# Substitution by substitution: a minibinder for a Mop domain

The target was a Mop domain-containing protein.

Target sequence: MTLSARNRLSGTVESLEIGENTAEVQVELRDGETVTAVITANSAERLDLSEGDSVDAIVKATDVMVDA

Starting binder: SLLKPSEYKKYSVEKELDGAKLVIEPFLNKDGNYVIEAALKKGKKVVVMLFQFPVGKITNKEFKKSVEDMVEDAKELAKEMN

Co-folded model of the target and the binder:
């Protein structure tokens, strides 16, 4: 995979908060930082996501939002 | 033609790739963006790829291409997952 226009963040699932339509996944990165991913509740269920799963999050640079 | 809110679900994907399970289920978020989320799991390893596009700013052709690109990336990723 070529990552020239993409960000790849590796970590583990720290927690899951599954709602009616979406699931919030807290990913603890290898450097101790945390990132939140939002996926559908159906996807979380179909993939059987759980705490401790190893996760790579891949995001286009243009999709990264900065909150100051 | 511009992608309509009634159309994005037809680009959903669920398939097995090299022993991994791929799920792509597009959705429309509250900010008015179509979100393409591709999740791939093999054993305890997960990869999530995320793209999003404003409603009214993407065509069916462009959206389909984006999903197809994610499937191709998933195929290569599945070979690397152990």
């Amino acid at each position: 995979m070529t990552l020239s226009a993409r960000n790849r963040l590796s970590g583990t699932v720290e927690s899951l908060e599954i709602g009616e339509n979406t699931a919030e996944v807290q990913v603890e990165l290898r450097d101790g930082e945390t990132v939140t991913a939002v996926i559908t509740a159906n996807s979380a269920e179909r993939l059987d996501l759980s705490e401790g799963d190893s996760v790579d999050a891949i995001v286009k640079a243009t999709d990264v939002m900065v909150d100051a | 033609s511009l992608l309509k809110p009634s159309e994005y679900k037809k680009y959903s994907v669920e398939k097995e790739l090299d022993g991994a399970k791929l799920v792509i289920e597009p959705f429309l978020n509250k900010d008015g963006n179509y979100v393409i989320e591709a999740a791939l799991k093999k054993g305890k390893k997960v990869v999530v790829m995320l793209f999003q596009f404003p409603v009214g700013k993407i065509t069916n052709k462009e959206f389909k291409k984006s999903v197809e690109d994610m499937v191709e990336d998933a195929k290569e990723l599945a070979k690397e997952m152990n």

All structures and binding changes described here were predicted by computation, not observed in experiments.

## 1. E25A and V47A

The first candidate trimmed two binder strand residues, Glu25 and Val47, to alanine. Neither had assignable contacts, because the starting design could not be placed reliably on the target. Carrying both substitutions, the binder was predicted to bind more weakly than the start, and they were dropped. Its placement was also uncertain, so the loss could not be traced to either position.

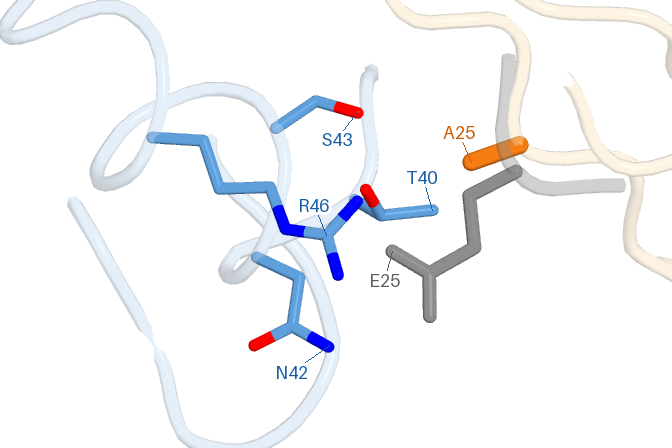
The E25A substitution, with the old side chain in gray, the new one in orange, and target residues Thr40, Asn42, Ser43 and Arg46 in blue. In every panel, a dashed line is a polar contact in that particular model; only those that persist from model to model count as bonds in the text.

## 2. L77W

Leu77, in the binder's second helix and without known partners, became a bulkier tryptophan. Predicted binding moved in neither direction, and leucine stayed. No dependable binding geometry emerged to show what the ring touched.

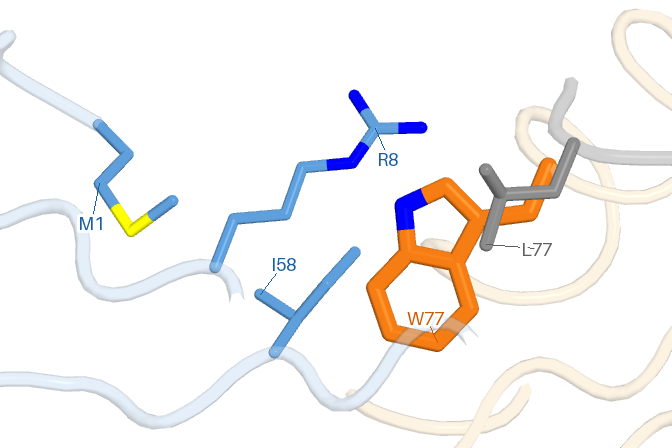
L77W shown with target residues Met1, Arg8 and Ile58.

## 3. E25P

This candidate returned to the binder's Glu25, its contacts unresolved, and substituted proline. In the computational screen, E25P weakened binding and was set aside. The complex remained uncertain, but both candidates lacking Glu25 had fared worse, suggesting that the glutamate was useful. Proline may also have disturbed the strand.

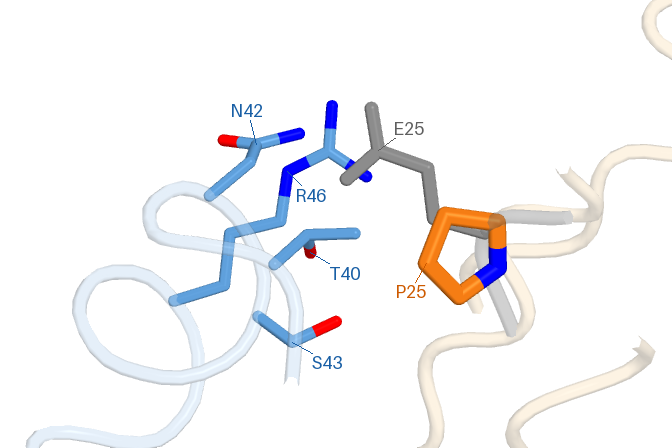
E25P shown with target residues Thr40, Asn42, Ser43 and Arg46.

## 4. E80Q

Glutamine removed the negative charge of Glu80, a residue in the binder's second helix with no established contacts. With E80Q introduced, predicted affinity held steady, and the start remained the best design so far. There was no trustworthy interface to interpret.

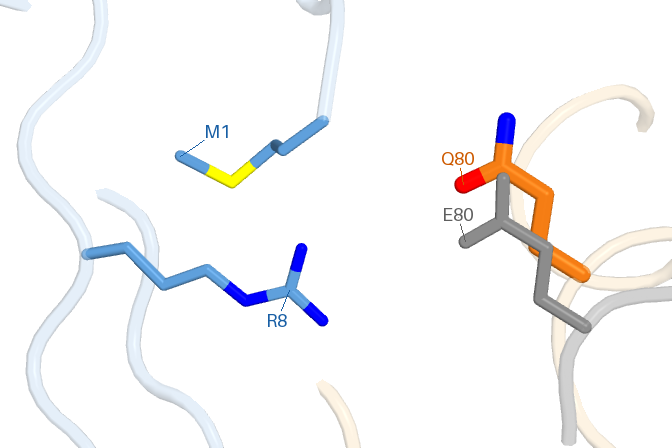
E80Q shown with target residues Met1 and Arg8.

## 5. F51H

Phe51, in the binder's fifth strand and likewise without defined partners, became a smaller, more polar histidine. The substitution was neutral with respect to modelled affinity and was not kept. How the proteins met was still unclear.

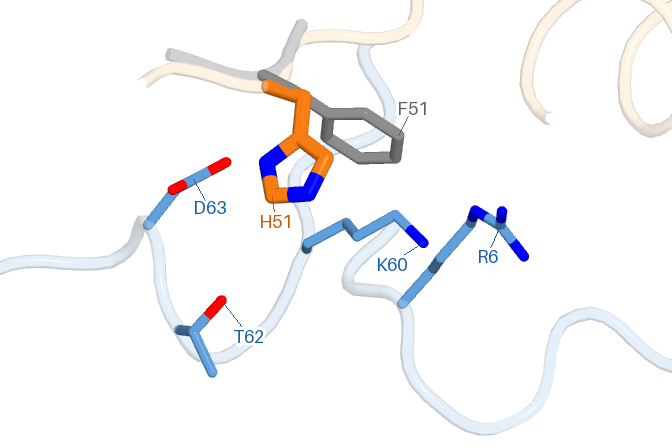
F51H shown with target residues Arg6, Lys60, Thr62 and Asp63.

## 6. V23I and V48I

Val23 and Val48, in the binder's second and fifth strands, each grew by one carbon to isoleucine. Neither valine had assignable contacts. Assessed against the target, this variant showed a predicted gain in affinity and became the best design so far.

The binder now had a well-defined position. Its Ile23 rested against Arg46 and Leu47 in a target helix. Its Ile48 touched target Ile39 and formed backbone hydrogen bonds with Asp56 and Ile58, pairing a binder strand with a target strand. Isoleucine shares valine's preference for strands while offering more nonpolar surface, which plausibly improved the fit, though neither substitution was tested alone.

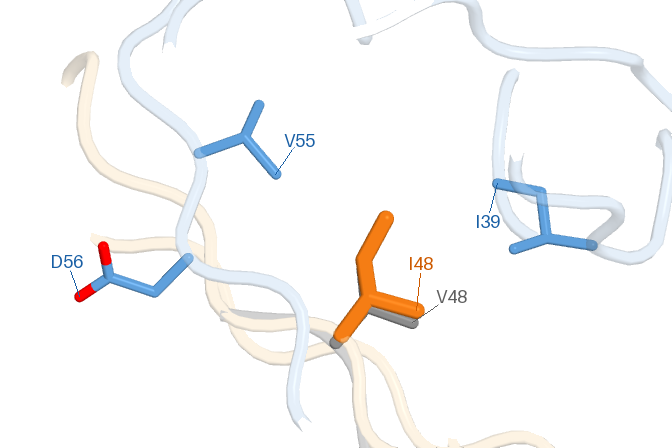
V48I shown with target residues Ile39, Val55 and Asp56.

## 7. E37P

Glu37, in the binder's fourth strand, lay against target Ile39 and hydrogen-bonded to Ser43. Carrying proline there instead, the binder was predicted to bind far more strongly, and E37P was carried forward.

Pro37 kept the Ile39 contact without the hydrogen bond. Elsewhere, binder Ile23 reached target Ser43, Val46 reached Asp53, and Ile48 shifted from Ile39 to Ala37, while binder Glu25 lost its packing against Asn42. A compact, uncharged ring may have suited the nonpolar Ile39 better than a carboxylate did, and its rigidity may have steadied the local backbone.

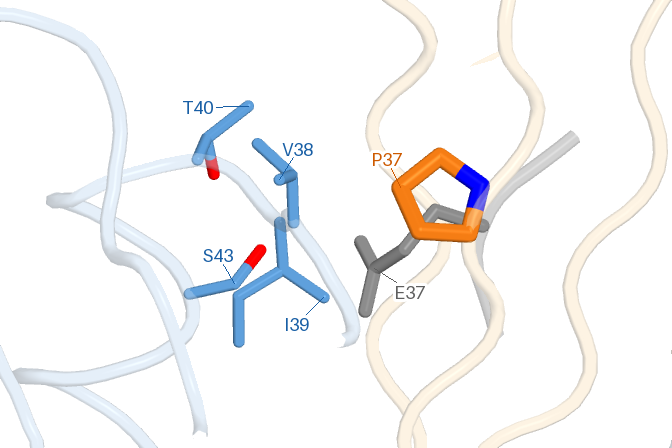
E37P shown with target residues Val38, Ile39, Thr40 and Ser43.

## 8. V46L

The binder's Val46 touched target Leu49, Asp53 and Val55, while its backbone paired with Ser54 and Asp56. Changing it to leucine sent computed binding neither up nor down, so valine stayed.

Leu46 preserved the backbone bonds and the nonpolar contacts but lost Asp53, and binder Lys41 gained contact with target Leu49. Either aliphatic side chain apparently served while the strand pairing held.

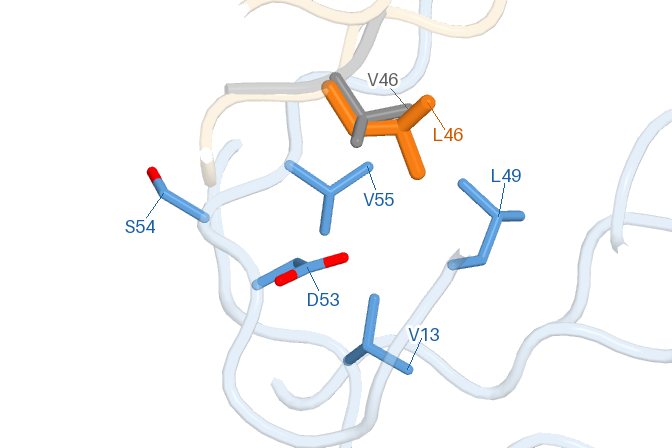
V46L shown with target residues Val13, Leu49, Asp53, Ser54 and Val55.

## 9. K44N

Asparagine replaced Lys44, a binder loop residue whose backbone hydrogen-bonded to that of target Ser54. The screen predicted that K44N would leave binding unchanged, and it was not adopted.

Asn44 made the same bond, which does not require a particular side chain and probably explains the tolerance. Binder Phe51 picked up target Arg6, while binder Lys21 lost a hydrogen bond to the backbone of Arg46.

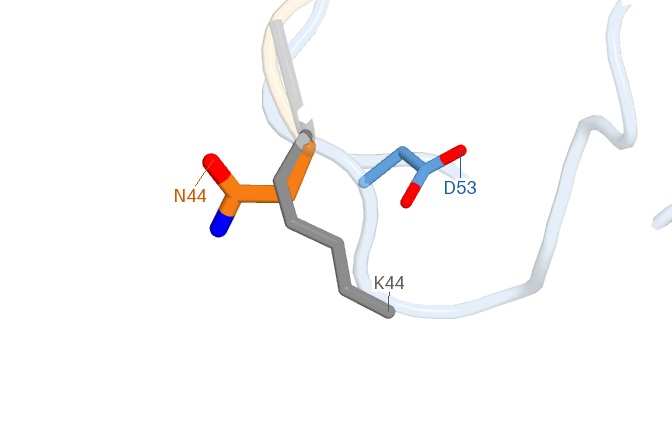
K44N shown with target residue Asp53.

## 10. P37L

The binder's Pro37, which sat against target Ile39, became leucine. With P37L introduced, predicted affinity fell sharply, and proline was retained.

Leu37 still touched Ile39. The binder lost the contacts of Val46 with target Asp53 and Ile48 with Ala37, but gained others, including a salt bridge from Lys45 to target Asp56. These trades did not explain so large a drop. Since leucine is also nonpolar, proline's advantage probably lay in its shape or backbone constraint, beyond simply removing a charge.

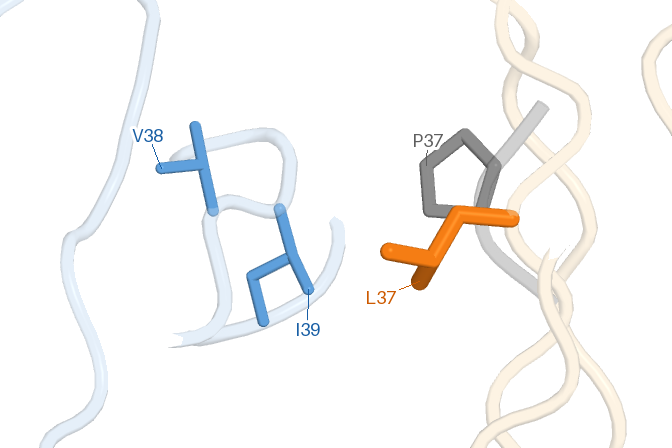
P37L shown with target residues Val38 and Ile39.

## 11. A39Q

Ala39, in the binder's fourth strand, only grazed target Leu47. Substituting glutamine was neutral for predicted affinity, and the best design so far stood.

Gln39 reached target Ile39 and Leu47 and hydrogen-bonded to Ser43. Binder Lys41 and Ile48 gained contacts too, but Lys21 lost its bond to target Arg46 and Ile23 parted from Ser43. Those losses, or the cost of placing a polar amide against nonpolar residues, may have cancelled the gains.

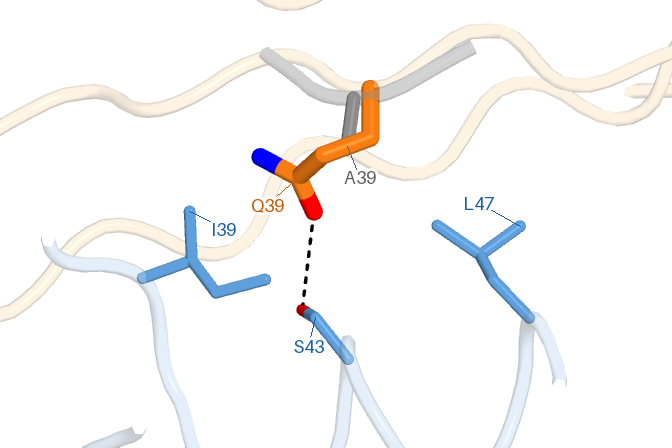
A39Q shown with target residues Ile39, Ser43 and Leu47.

## 12. A39V

The same binder alanine, with its marginal contact to target Leu47, next became valine. This variant registered a gain in computed affinity and became the best design so far.

Val39 met target Ile39, Leu47 and Leu49. Binder Ile48 added a contact with Val55, although Lys21 again lost its bond to the target's Arg46 backbone. Unlike glutamine, valine is wholly nonpolar in its side chain and strongly favors strands, so it probably filled this hydrophobic patch at less cost.

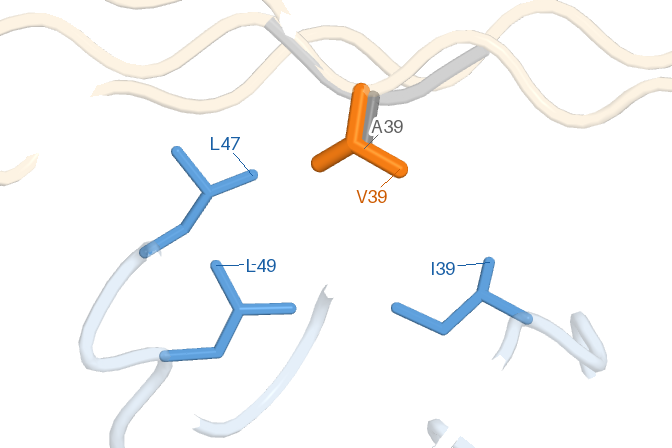
A39V shown with target residues Ile39, Leu47 and Leu49.

## 13. K41Y

Lys41, further along that binder strand, leaned on target Leu47, hydrogen-bonded to the backbones of Leu47 and Asp48, and formed a salt bridge with Asp53. Carrying tyrosine there, the binder was expected to bind far more weakly, and lysine stayed.

Tyr41 kept only the packing against Leu47. Binder Lys21 and Ile23 lost their own Leu47 contacts, and Ile23 also left Ser43, while binder Asp73 gained a hydrogen bond to target Ser4. Lysine's flexible, positive tip likely satisfied backbone carbonyls and a carboxylate together, which a rigid, neutral ring could not do.

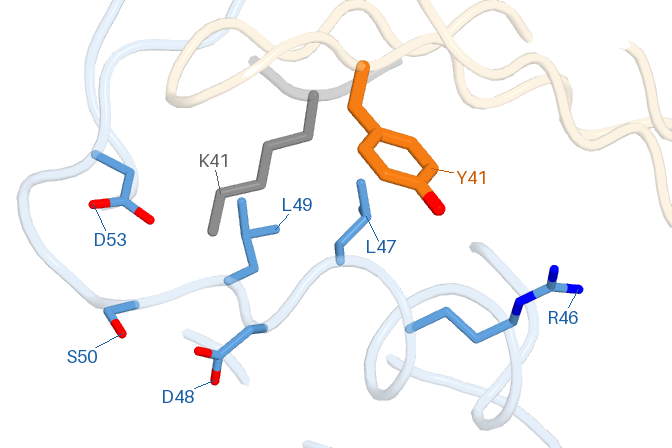
K41Y shown with target residues Arg46, Leu47, Asp48, Leu49, Ser50 and Asp53.

## 14. K44R

The binder's Lys44, linked to target Ser54 through its backbone, became arginine. In the screen, K44R was predicted to make no real difference, and it was not kept.

Arg44 retained that link and added a salt bridge to target Asp53, while binder Ile23 lost Ser43 and Val39 lost Leu49. The new bridge may have been worth little because binder Lys41 already paired with Asp53.

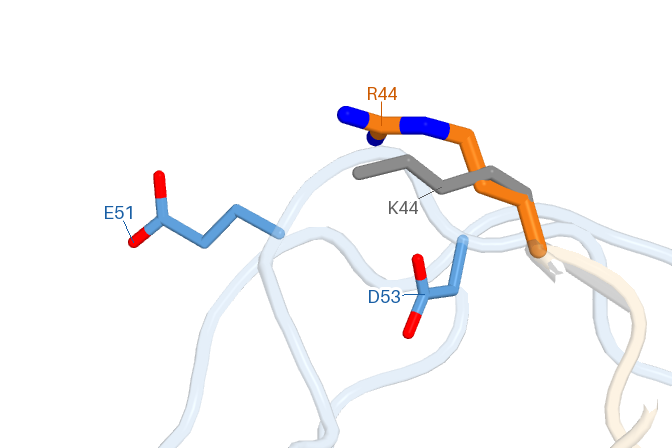
K44R shown with target residues Glu51 and Asp53.

## 15. I48L and F51W

This candidate put leucine at binder position 48 and tryptophan at 51. Ile48 had touched target Val55 and paired with the backbones of Asp56 and Ile58, while Phe51 had lain against Arg6 and Lys60. With both introduced, modelled affinity held steady, and neither was carried forward.

Leu48 reproduced those isoleucine contacts, and Trp51 kept only Lys60. The intact strand pairing may explain the similar result, though opposing effects could not be excluded.

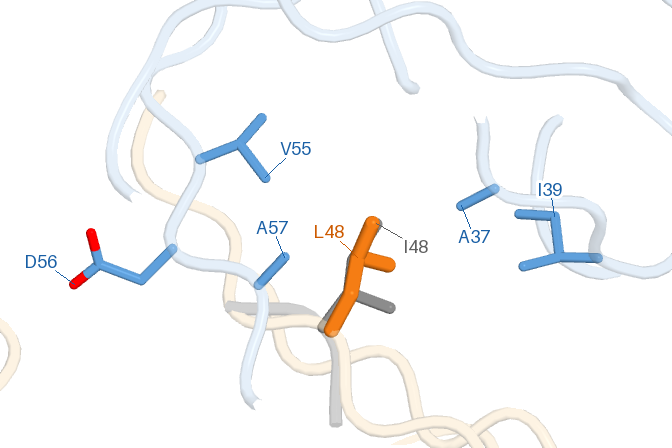
I48L shown with target residues Ala37, Ile39, Val55, Asp56 and Ala57.

## 16. E14Q and K44R

Glu14, in the binder's first strand, formed a salt bridge with target Arg46. It became glutamine, while Lys44, the backbone partner of target Ser54, again became arginine. The pair was neutral with respect to predicted affinity and was left behind.

Gln14 held Arg46 through a hydrogen bond, Arg44 again bridged to Asp53, and binder Asp73 touched target Thr2. Because K44R alone had been neutral, the charge at position 14 appeared dispensable, at least with a polar replacement.

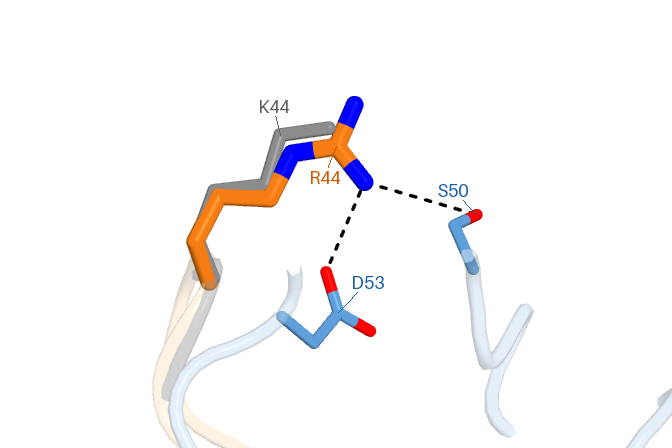
K44R shown with target residues Ser50 and Asp53.

## 17. L50I and F51D

Neighbors in the binder's fifth strand became isoleucine and aspartate. Leu50 had shared a backbone hydrogen bond with target Ile58, and Phe51 had rested against Arg6 and Lys60. Assessed against the target, the variant gained predicted affinity, and both substitutions were kept.

Ile50 lost the backbone bond but touched target Ala37, and binder Ile23 lost contact with Ser43. Asp51 formed a salt bridge with target Lys60, although it also sat near the like-charged Asp63. The new packing and charge pairing may have outweighed these costs, but neither substitution could be credited alone.

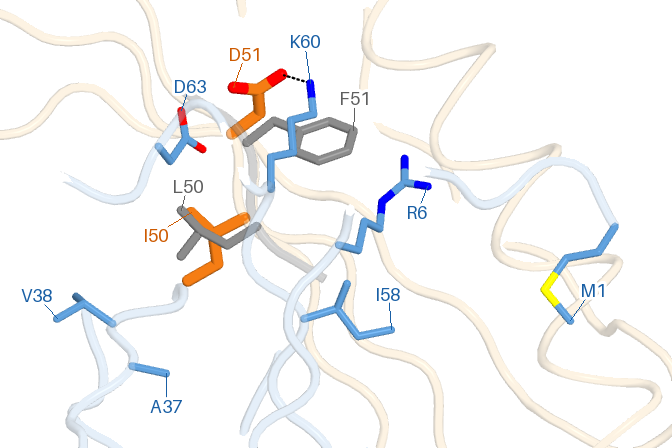
L50I and F51D shown with target residues including Arg6, Ala37, Ile58, Lys60 and Asp63.

## What this target wants from a binder

Candidate 17 was the best overall. It combined V23I, E37P, A39V, V48I, L50I and F51D, and was predicted to bind far better than the start, with a confidently modelled interface.

Final binder: SLLKPSEYKKYSVEKELDGAKLIIEPFLNKDGNYVIPAVLKKGKKVVIMIDQFPVGKITNKEFKKSVEDMVEDAKELAKEMN

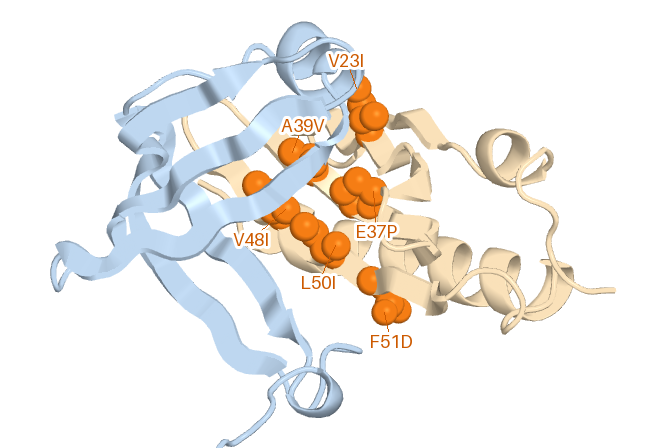
The final complex, with the target in pale blue, the binder in pale orange, and side chains that differ from the start as orange spheres.

The predictions favored a binder that paired its backbone with target Ser54, Asp56 and Ile58 through positions 44, 46 and 48. Aliphatic side chains suited 46 and 48, while 44 accepted lysine, asparagine or arginine. Alongside, the target's nonpolar patch around Ile39 and Leu47 was best matched by isoleucine at 23, proline at 37 and valine at 39. Binder Phe27 also covered Ile39, and Val47, Met49 and Leu77 gathered around target Ile58.

Among the polar positions, the predictions most clearly favored binder Lys41, facing target Asp53 and the nearby backbone. They also supported keeping Glu25, which in the final model hydrogen-bonded to target Thr40, Asn42 and Ser43. Acidic binder residues at 14, 51 and 73 met target Arg46, Lys60 and Arg6, respectively, although glutamine served at 14, Asp51 was tested only alongside Ile50, and Asp73 was never varied.

The substitutions to avoid, by these predictions, were tyrosine at 41, leucine at 37, proline at 25, and the alanine pair at 25 and 47. Extra contacts alone, as with glutamine at 39 or arginine at 44, brought no predicted gain. The models preferred compact nonpolar side chains against the hydrophobic patch, with the polar contacts around it preserved.